# Shaping an antibody against a plasmid mobilization protein

The target was a plasmid mobilization protein from Actinomycetes: MSVRLGDDEIAELRSAAELAGLRLSGYIAEAALAAARNTRPPMHDPLRDCLMEVLSAETQLRRVGGNLNQAVAALHATGTAPAWLEHALGATMRVVARVDETIDALGRHIDRADRRRQRDRRPPST

The starting antibody Fv, with each chain numbered sequentially, was: VH: QVQLVESGGGLIQPGGSLRLSCAVSGFEVDEARMTWVRQAPGKGLEWVSVIKQSGRTYYADSVVGRFTISRDNSKNTLYLQMNSLRAEDTAVYYCASDDPNKPFSYGLAYWGQGTLVTVSS VL: DIQMTQSPSTLSASVGDRVTITCRASQSVYDFLAWYQQKPGKAPKLLIYDAKKLQSGVPSRFSGSGSGTEFTLTISSLQPDDFATYYCQQSLYGYPWTFGQGTKVDIK

A model of the two together, with the target as the first chain:
């Protein structure tokens, strides 16, 4: 069985496989099975999950910078900010806020797990 | 259902310390962005500090280095430790939060009744 | 820091009047803006969030408009219960969050 993918798609899958600690073919098989089973794709290390969220946040912040550059160019060309620009920047800032909230959710999960470990390690009173 | 109740306000001399408490009911204190907002007598609202769900904290420039926000999840309580108090810190201090069921809403949906801190010699 | 400036500082109006309050930000806050109502001796109450969204339990005579640097709170038909001070507040990602200085609405 073979599947045709573009170079960009192969690069994306290869990066995801590397982060999951799998060979490309193994990642593709497990991800396809996860989709068929309605389960999560291979991301078994909580630290690796956190790295993926940080990388996603960096990418989205870079896109905000690109959108800002386009906004400045449009302002210089017309002398006024067009209405579509404010909407697009607002939508971009909503993406940034969602990423920040995702980072907070991960941090809360880690904090709750650490408190549970501290509680479980206390010796019983005698 | 949701209730925020502040306590610990009072009269203190300049340079003194106080710890404010906010008892949280209706949700767990680490489910929302827990915030302190103050209002000097006859003046407007001023944001003071926040502790986010992850435990990250932020402070207004007017209080950084003097105030410490914290929480105790086992008591479901938010705290504000105020040190090196000044006359300009005199205000009603409100505990406030966003709605934990609307994770993308940044409006402060829930407020306590406030506790008065007076700093005078 | 992003400065929020409200106008007018005070206004007098009659029951049934259409009331508008404006809020200006020193830089764009996009749609990250909330409006609060505060009555004497009481905590603030959230009216509008994300510039235009009505908080649950708030009467439909309240509405918000604007984006970027200019925002308006409108009360379509002023009621006796609407005598209060109103604050805008920016909630743009990052800190500090800042409030406008307030607008007191007095009933004639």
């Amino acid at each position: 069985m073979s599947v045709r993918l573009g170079d960009d798609e192969i690069a994306e899958l290869r990066s995801a496989a590397e982060l999951a600690g799998l060979r490309l073919s193994g990642y593709i098989a497990e991800a396809a099975l996860a989709a068929a089973r309605n389960t999560r794709p291979p991301m078994h290390d909580p630290l690796r999950d956190c790295l993926m969220e940080v990388l996603s946040a960096e990418t989205q912040l870079r896109r905000v910078g690109g959108n800002l550059n386009q906004a400045v160019a449009a302002l210089h060309a017309t002398g006024t900010a067009p209405a579509w620009l404010e909407h697009a920047l607002g939508a971009t800032m909503r993406v940034v806020a969602r990423v920040d909230e995702t980072i907070d959710a991960l941090g809360r999960h880690i904090d709750r797990a650490d408190r549970r470990r501290q509680r479980d390690r206390r010796p019983p009173s005698t | 259902q949701v209730q925020l109740v502040e306590s610990g306000g009072g009269l203190i001399q300049p340079g003194g310390s106080l710890r404010l408490s906010c008892a949280v009911s209706g949700f767990e204190v680490d489910e929302a962005r827990m915030t302190w907002v103050r209002q000097a007598p006859g003046k407007g609202l001023e944001w003071v500090s926040v502790i986010k769900q992850s435990g990250r904290t932020y402070y207004a420039d007017s209080v950084v280095g003097r105030f410490t926000i914290s929480r105790d999840n086992s008591k479901n309580t938010l705290y504000l430790q105020m040190n090196s108090l000044r006359a300009e810190d005199t205000a009603v201090y409100y505990c406030a939060s966003d709605d934990p069921n609307k994770p993308f809403s940044y409006g402060l949906a829930y407020w306590g009744q406030g506790t008065l801190v007076t700093v005078s010699s | 820091d992003i400065q929020m400036t409200q106008s007018p500082s005070t206004l007098s109006a009659s029951v049934g009047d259409r009331v508008t309050i404006t809020c200006r930000a020193s830089q764009s806050v996009y749609d990250f803006l909330a409006w609060y109502q505060q009555k004497p001796g009481k905590a603030p109450k959230l009216l509008i969030y994300d510039a235009k969204k009505l908080q649950s339990g708030v009467p439909s005579r309240f509405s918000g408009s604007g984006s970027g640097t200019e925002f308006t709170l409108t009360i379509s038909s002023l009621q006796p219960d609407d005598f209060a001070t109103y604050y805008c507040q920016q909630s743009l990602y990052g800190y500090p969050w800042t409030f406008g200085q307030g607008t007191k609405v007095d009933i004639k």

All structures and outcomes here were computed by a predictive model, not measured, and real binding may differ.

## The light chain loops and heavy CDR-H2 and CDR-H3

The first variant combined light S28T, D31N, D50N and Y93W, and was inferior by the score. In the parent sequence, meaning the best design so far, light D31 and D50 formed salt bridges with target R94. Light S28 hydrogen-bonded to target E86, and light Y93 lay against target V96 and D100. The variant could not be placed reliably, so the loss of charge pairing with target R94 was only a possible explanation.

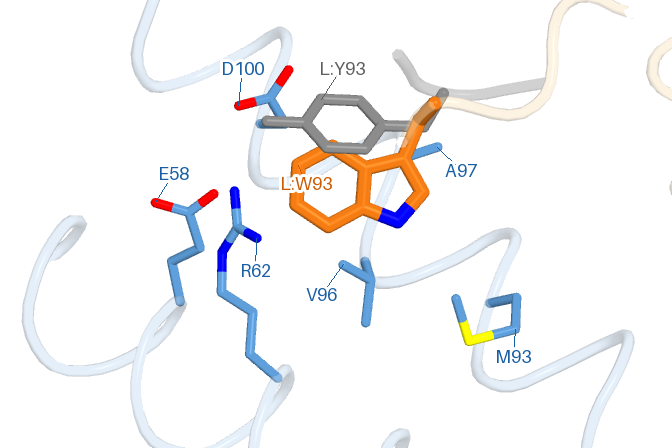
Light Y93W near target V96 and D100, with the old side chain in gray, the new one in orange and target residues in blue. Dashes in these pictures mark polar contacts in a single prediction; the text follows the consensus of the predictions, so the two can differ.

Heavy S54K and P103R together were predicted to be damaging. Heavy S54 had nestled against target D104 and G107, making hydrogen bonds to D104, while heavy P103 had only grazed target E101. The new pose was uncertain. Although positive charges might seem suited to these acidic neighbors, lysine may have been too long for the serine's place.

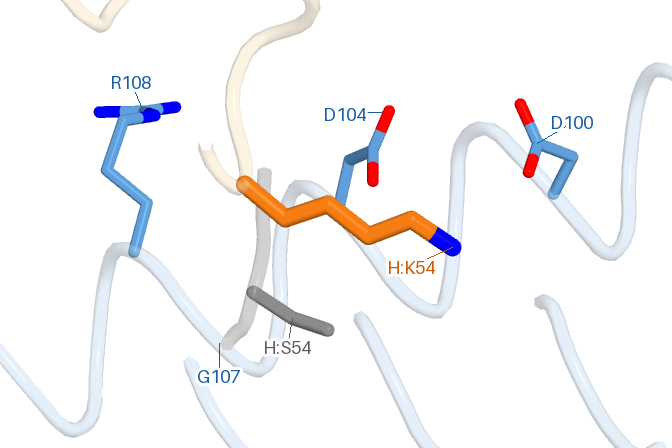
Heavy S54K near target D100, D104, G107 and R108.

With heavy S54T and F104W, the antibody was less likely to bind, by the model. Heavy F104 had rested on target R98 and E101, and no dependable pose showed what tryptophan did there. Threonine keeps serine's hydroxyl but adds a methyl group, so crowding at either site was plausible.

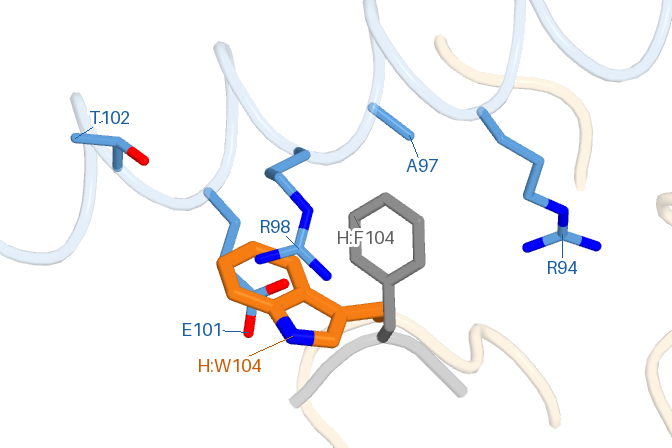
Heavy F104W near target R98 and E101, with the variant overlaid on the earlier design's pose.

Heavy F104L paired with light G94W was predicted to be advantageous, and this variant became the parent sequence. Heavy L104 still lay against target R98 and E101 and added a backbone hydrogen bond to target R94. Light position 94 made no consistent contact as either glycine or tryptophan. Elsewhere, heavy D30 and E31 lost their salt bridges to target R108. The smaller leucine may have fitted the helix better, but neither mutation could be credited alone.

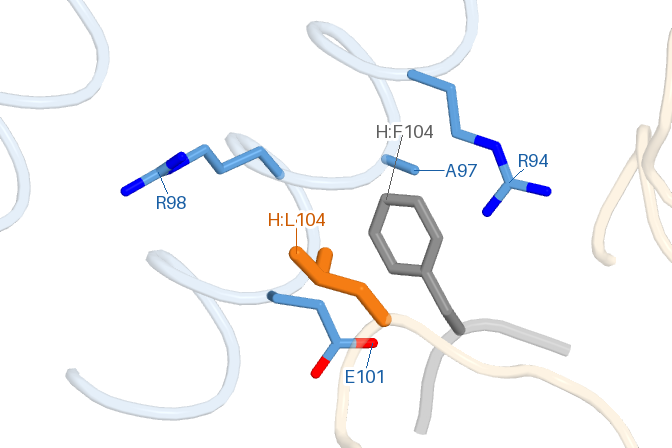
Heavy F104L near target R94, A97, R98 and E101.

Heavy G55L, made alone, was superior by the score and was carried forward. Where glycine had made no lasting contact, leucine reached target D111. Heavy R71 also gained a salt bridge to that aspartate, and heavy Y106 a hydrogen bond to the backbone of target A97, although heavy S54 lost its backbone hydrogen bond to target D104. A side chain here probably extended the useful surface of CDR-H2.

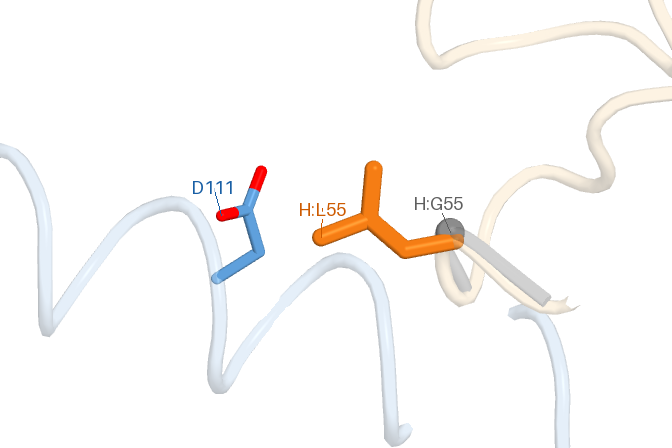
Heavy G55L beside target D111, with the old binder overlaid on the new pose.

## Around target M93 and D104

The next variant carried heavy E31W, S54K and P103K with light Y30Q, and was far inferior by the score. Light Y30 had covered a nonpolar patch formed by target L89, G90 and M93. Heavy S54 had hydrogen-bonded to target D104, heavy P103 had leaned on target E101, and heavy E31 had skimmed target R108 and R112. With no trustworthy new pose, the cause stayed open, though polar glutamine seemed a poor cover for the nonpolar patch and lysine again removed the serine hydroxyl.

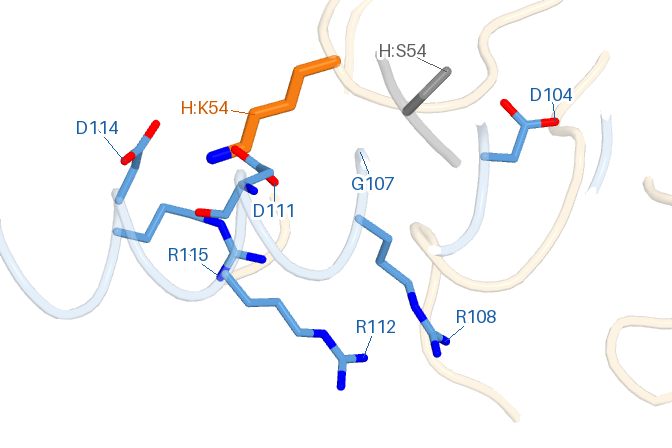
Heavy S54K near target D104, G107 and R108, with the variant overlaid on the earlier design's pose.

Heavy E28A, R56P and Y58S, together with light Y93L, were predicted to be damaging. Heavy R56 had formed salt bridges with target E58, D100 and D104 while lying along target L55 and I103. Proline kept none of this, and nearby heavy S54 lost its contacts with target D104 and G107. Heavy positions 28 and 58 had been marginal. Light L93 preserved the tyrosine's contacts with target M93, V96 and A97 and added a backbone hydrogen bond to target R62. The losses in CDR-H2 probably outweighed the gains elsewhere.

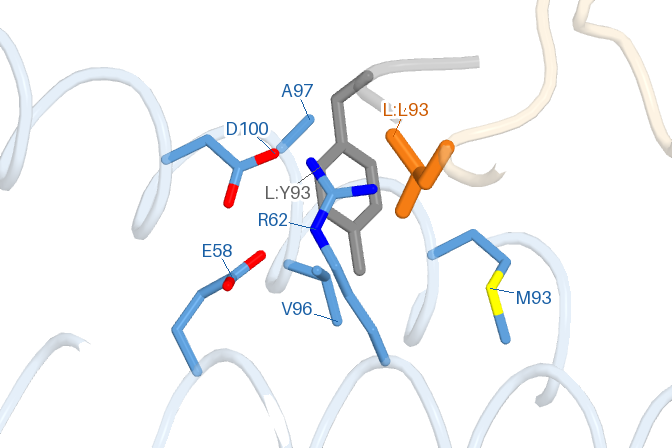
Light Y93L near target R62, M93, V96 and A97.

Combining heavy S54D with light F32L made the antibody much less likely to bind, by the model. Light F32 had spanned target M93, R94 and A97, and leucine may have covered that surface less well. Aspartate at heavy position 54 would put a negative charge beside target D104, where serine had offered a hydrogen bond. Both explanations were inferences, since the variant had no reliable pose.

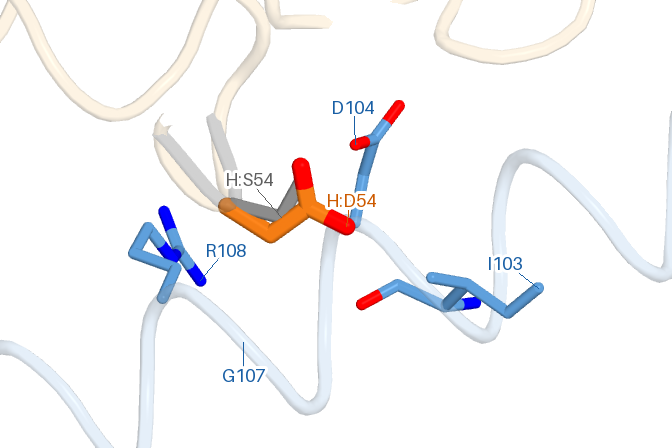
Heavy S54D near target I103, D104 and G107, with the variant overlaid on the earlier design's pose.

Heavy Y106D and light Y30R, taken together, were predicted to be severely damaging. Heavy Y106 had rested on target A97 and hydrogen-bonded to its backbone, while light Y30 had covered target L89, G90 and M93. The new arrangement was uncertain, but burying charges against nonpolar surfaces is generally costly and may have been so here.

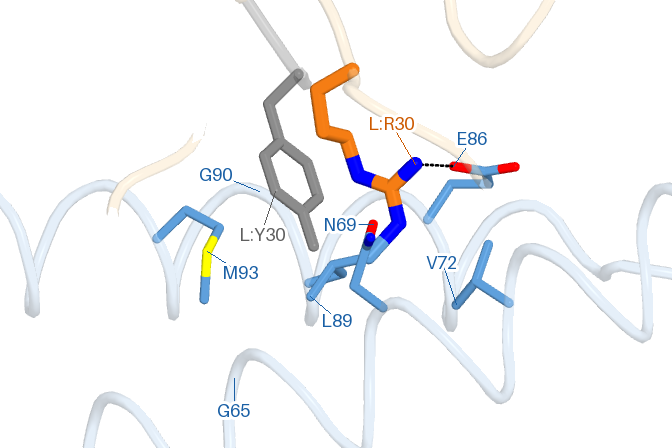
Light Y30R near target L89, G90 and M93.

A variant with heavy Q53P and light Q27N, Y30I and Y93G was superior by the score, and all four mutations entered the parent sequence. Light I30 kept the contacts with target L89, G90 and M93, suggesting that this patch needed a hydrophobic partner but not necessarily a ring. Heavy P53 stayed against target D104 and also reached target R108, while light N27 remained peripheral near target N69.

Light G93 gave up the tyrosine's contacts with target M93, V96, A97 and D100, and merely brushed target R62. Meanwhile, heavy R33 gained a salt bridge to target D100 and heavy S54 recovered its backbone hydrogen bond to target D104, though heavy K52 lost its bridge to target D104 and heavy L104 its hydrogen bond to target R94. The interface seemed to have resettled, with no single mutation identifiable as the cause.

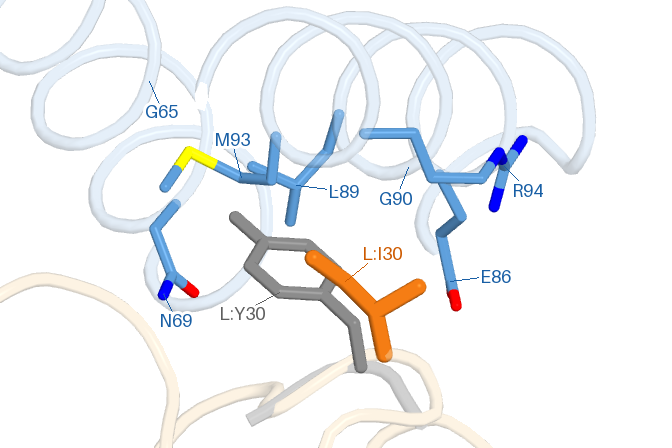
Light Y30I near target L89, G90 and M93.

## The target's acidic residues and the CDR3 loops

Heavy L55K with light L92V gave an antibody more likely to bind, by the model, and both mutations were kept. Like leucine, heavy K55 lay against target D111, but it also formed a salt bridge there. Light V92 lost the contact that leucine had made with target M93. Lysine's ability to offer both a hydrocarbon stem and a charged tip was the likelier explanation, although it was not tested separately.

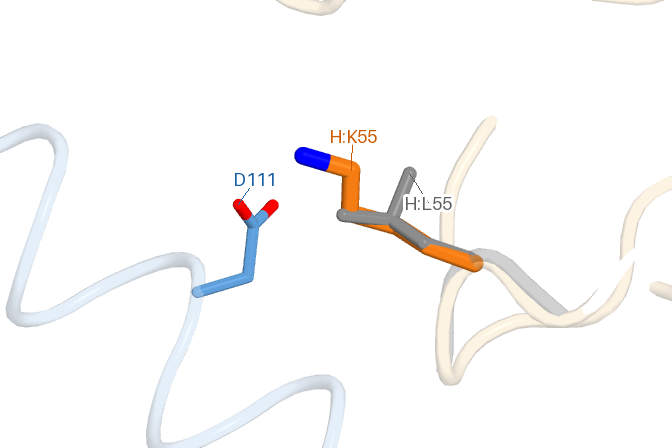
Heavy L55K beside target D111.

The combination of heavy E28Q, K52R and R56K with light D31S was inferior by the score. Heavy K56 lost the arginine's salt bridges to target E58, D100 and D104 and only grazed target L55. Heavy position 52 switched its bridge from target D100 to D104, and heavy R33 also let go of target D100. Light S31 held target R94 by a hydrogen bond in place of a salt bridge, while heavy Q28 stayed marginal. Conserving charge in CDR-H2 had not conserved the network, perhaps because arginine's broad, flat tip can engage more partners than lysine's.

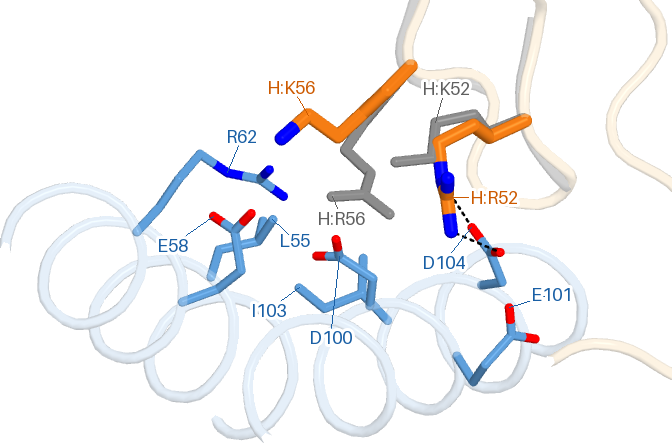
Heavy R56K and K52R near target E58, D100 and D104.

Heavy R56F plus light G93S was predicted to be damaging. The phenylalanine settled against target L55 and I103 but could not replace the arginine's salt bridges. Light S93 lacked glycine's backbone hydrogen bond to target R62, and light N27 lost a hydrogen bond it had by then made to target N69. Nonpolar contact alone seemed insufficient at heavy position 56, though the light chain mutation may have contributed.

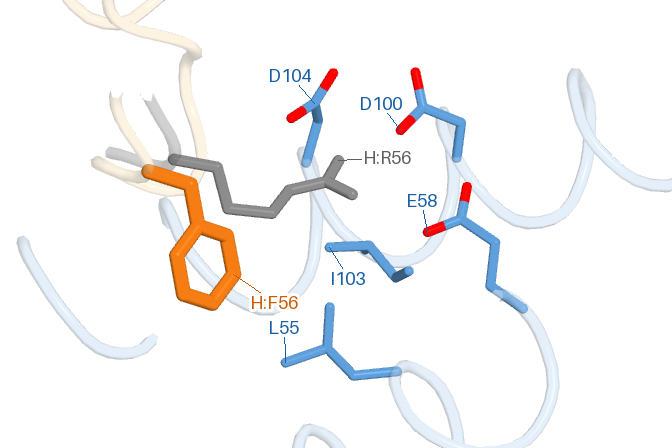
Heavy R56F near target L55, E58, D100, I103 and D104.

The single mutation heavy D98H was predicted to be tolerated, scoring about level with the parent sequence, which stayed unchanged. Neither side chain at this CDR-H3 position engaged the target consistently. Salt bridges from heavy E31 to target R112 and from heavy R33 to target D100 disappeared, and the contacts did not explain why this cost so little.

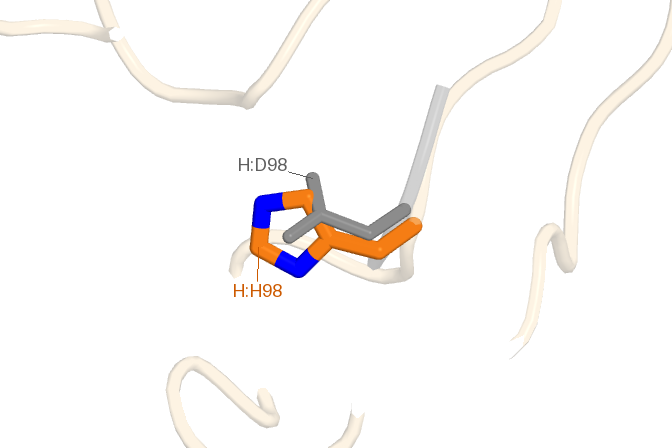
Heavy D98H, with no target residue close enough to be drawn.

Heavy R33D with light G93R was far inferior by the score. Light R93 retained the backbone hydrogen bond to target R62. Heavy D33, however, lost the salt bridge to target D100 and brought a negative charge near target D104. Repulsion was a plausible cause, even though heavy K52 regained its bridge to target D104, but the two mutations were not separated.

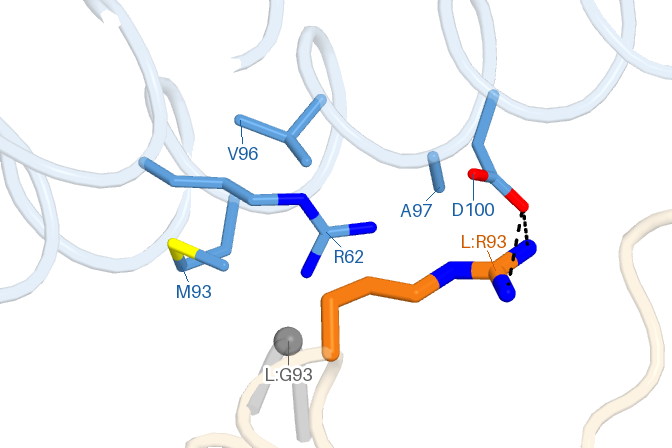
Light G93R near target R62, M93 and D100.

## The whole interface

The best design was the variant that introduced heavy L55K and light L92V, and it was far superior to the start by the score. Relative to the start, it carried heavy Q53P, G55K and F104L and light Q27N, Y30I, L92V, Y93G and G94W. Its interface was predicted with confidence, and light W94 now rested on target G65, G66 and M93.

Its sequence was: VH: QVQLVESGGGLIQPGGSLRLSCAVSGFEVDEARMTWVRQAPGKGLEWVSVIKPSKRTYYADSVVGRFTISRDNSKNTLYLQMNSLRAEDTAVYYCASDDPNKPLSYGLAYWGQGTLVTVSS VL: DIQMTQSPSTLSASVGDRVTITCRASNSVIDFLAWYQQKPGKAPKLLIYDAKKLQSGVPSRFSGSGSGTEFTLTISSLQPDDFATYYCQQSVGWYPWTFGQGTKVDIK

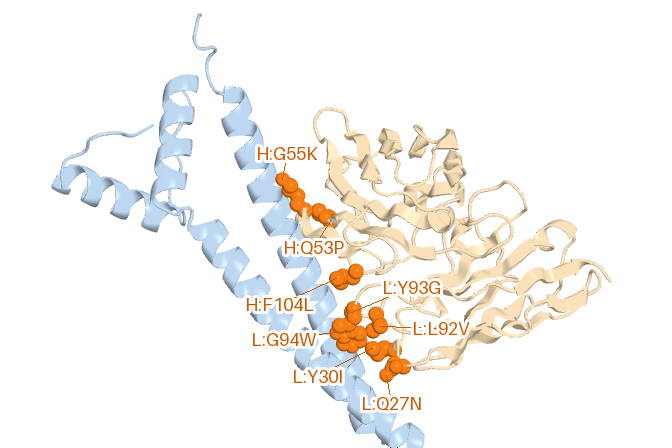
The final complex, with the target in pale blue, the binder in pale orange and side chains that differ from the start as orange spheres.

The predictions favored positive side chains facing the target's acidic residues: heavy R33 and K52 at target D100, heavy R56 among target E58, D100 and D104, and heavy K55 at target D111. They favored a small serine at heavy position 54, hydrogen-bonded to target D104. Acidic side chains met the flanking arginines, with heavy D30 and E31 at target R112 and light D31 at target R94. Hydrophobic light I30, F32 and W94 surrounded target M93, heavy L104 lay along target A97, R98 and E101, and the best designs had glycine at light position 93.

Most mutations came in groups, so the warnings for individual positions remained inferences. The predictions argued against enlarging heavy S54, replacing heavy R56, placing acidic side chains near target D100 and D104, and putting polar or charged ones over the nonpolar surface around target L89, M93 and A97.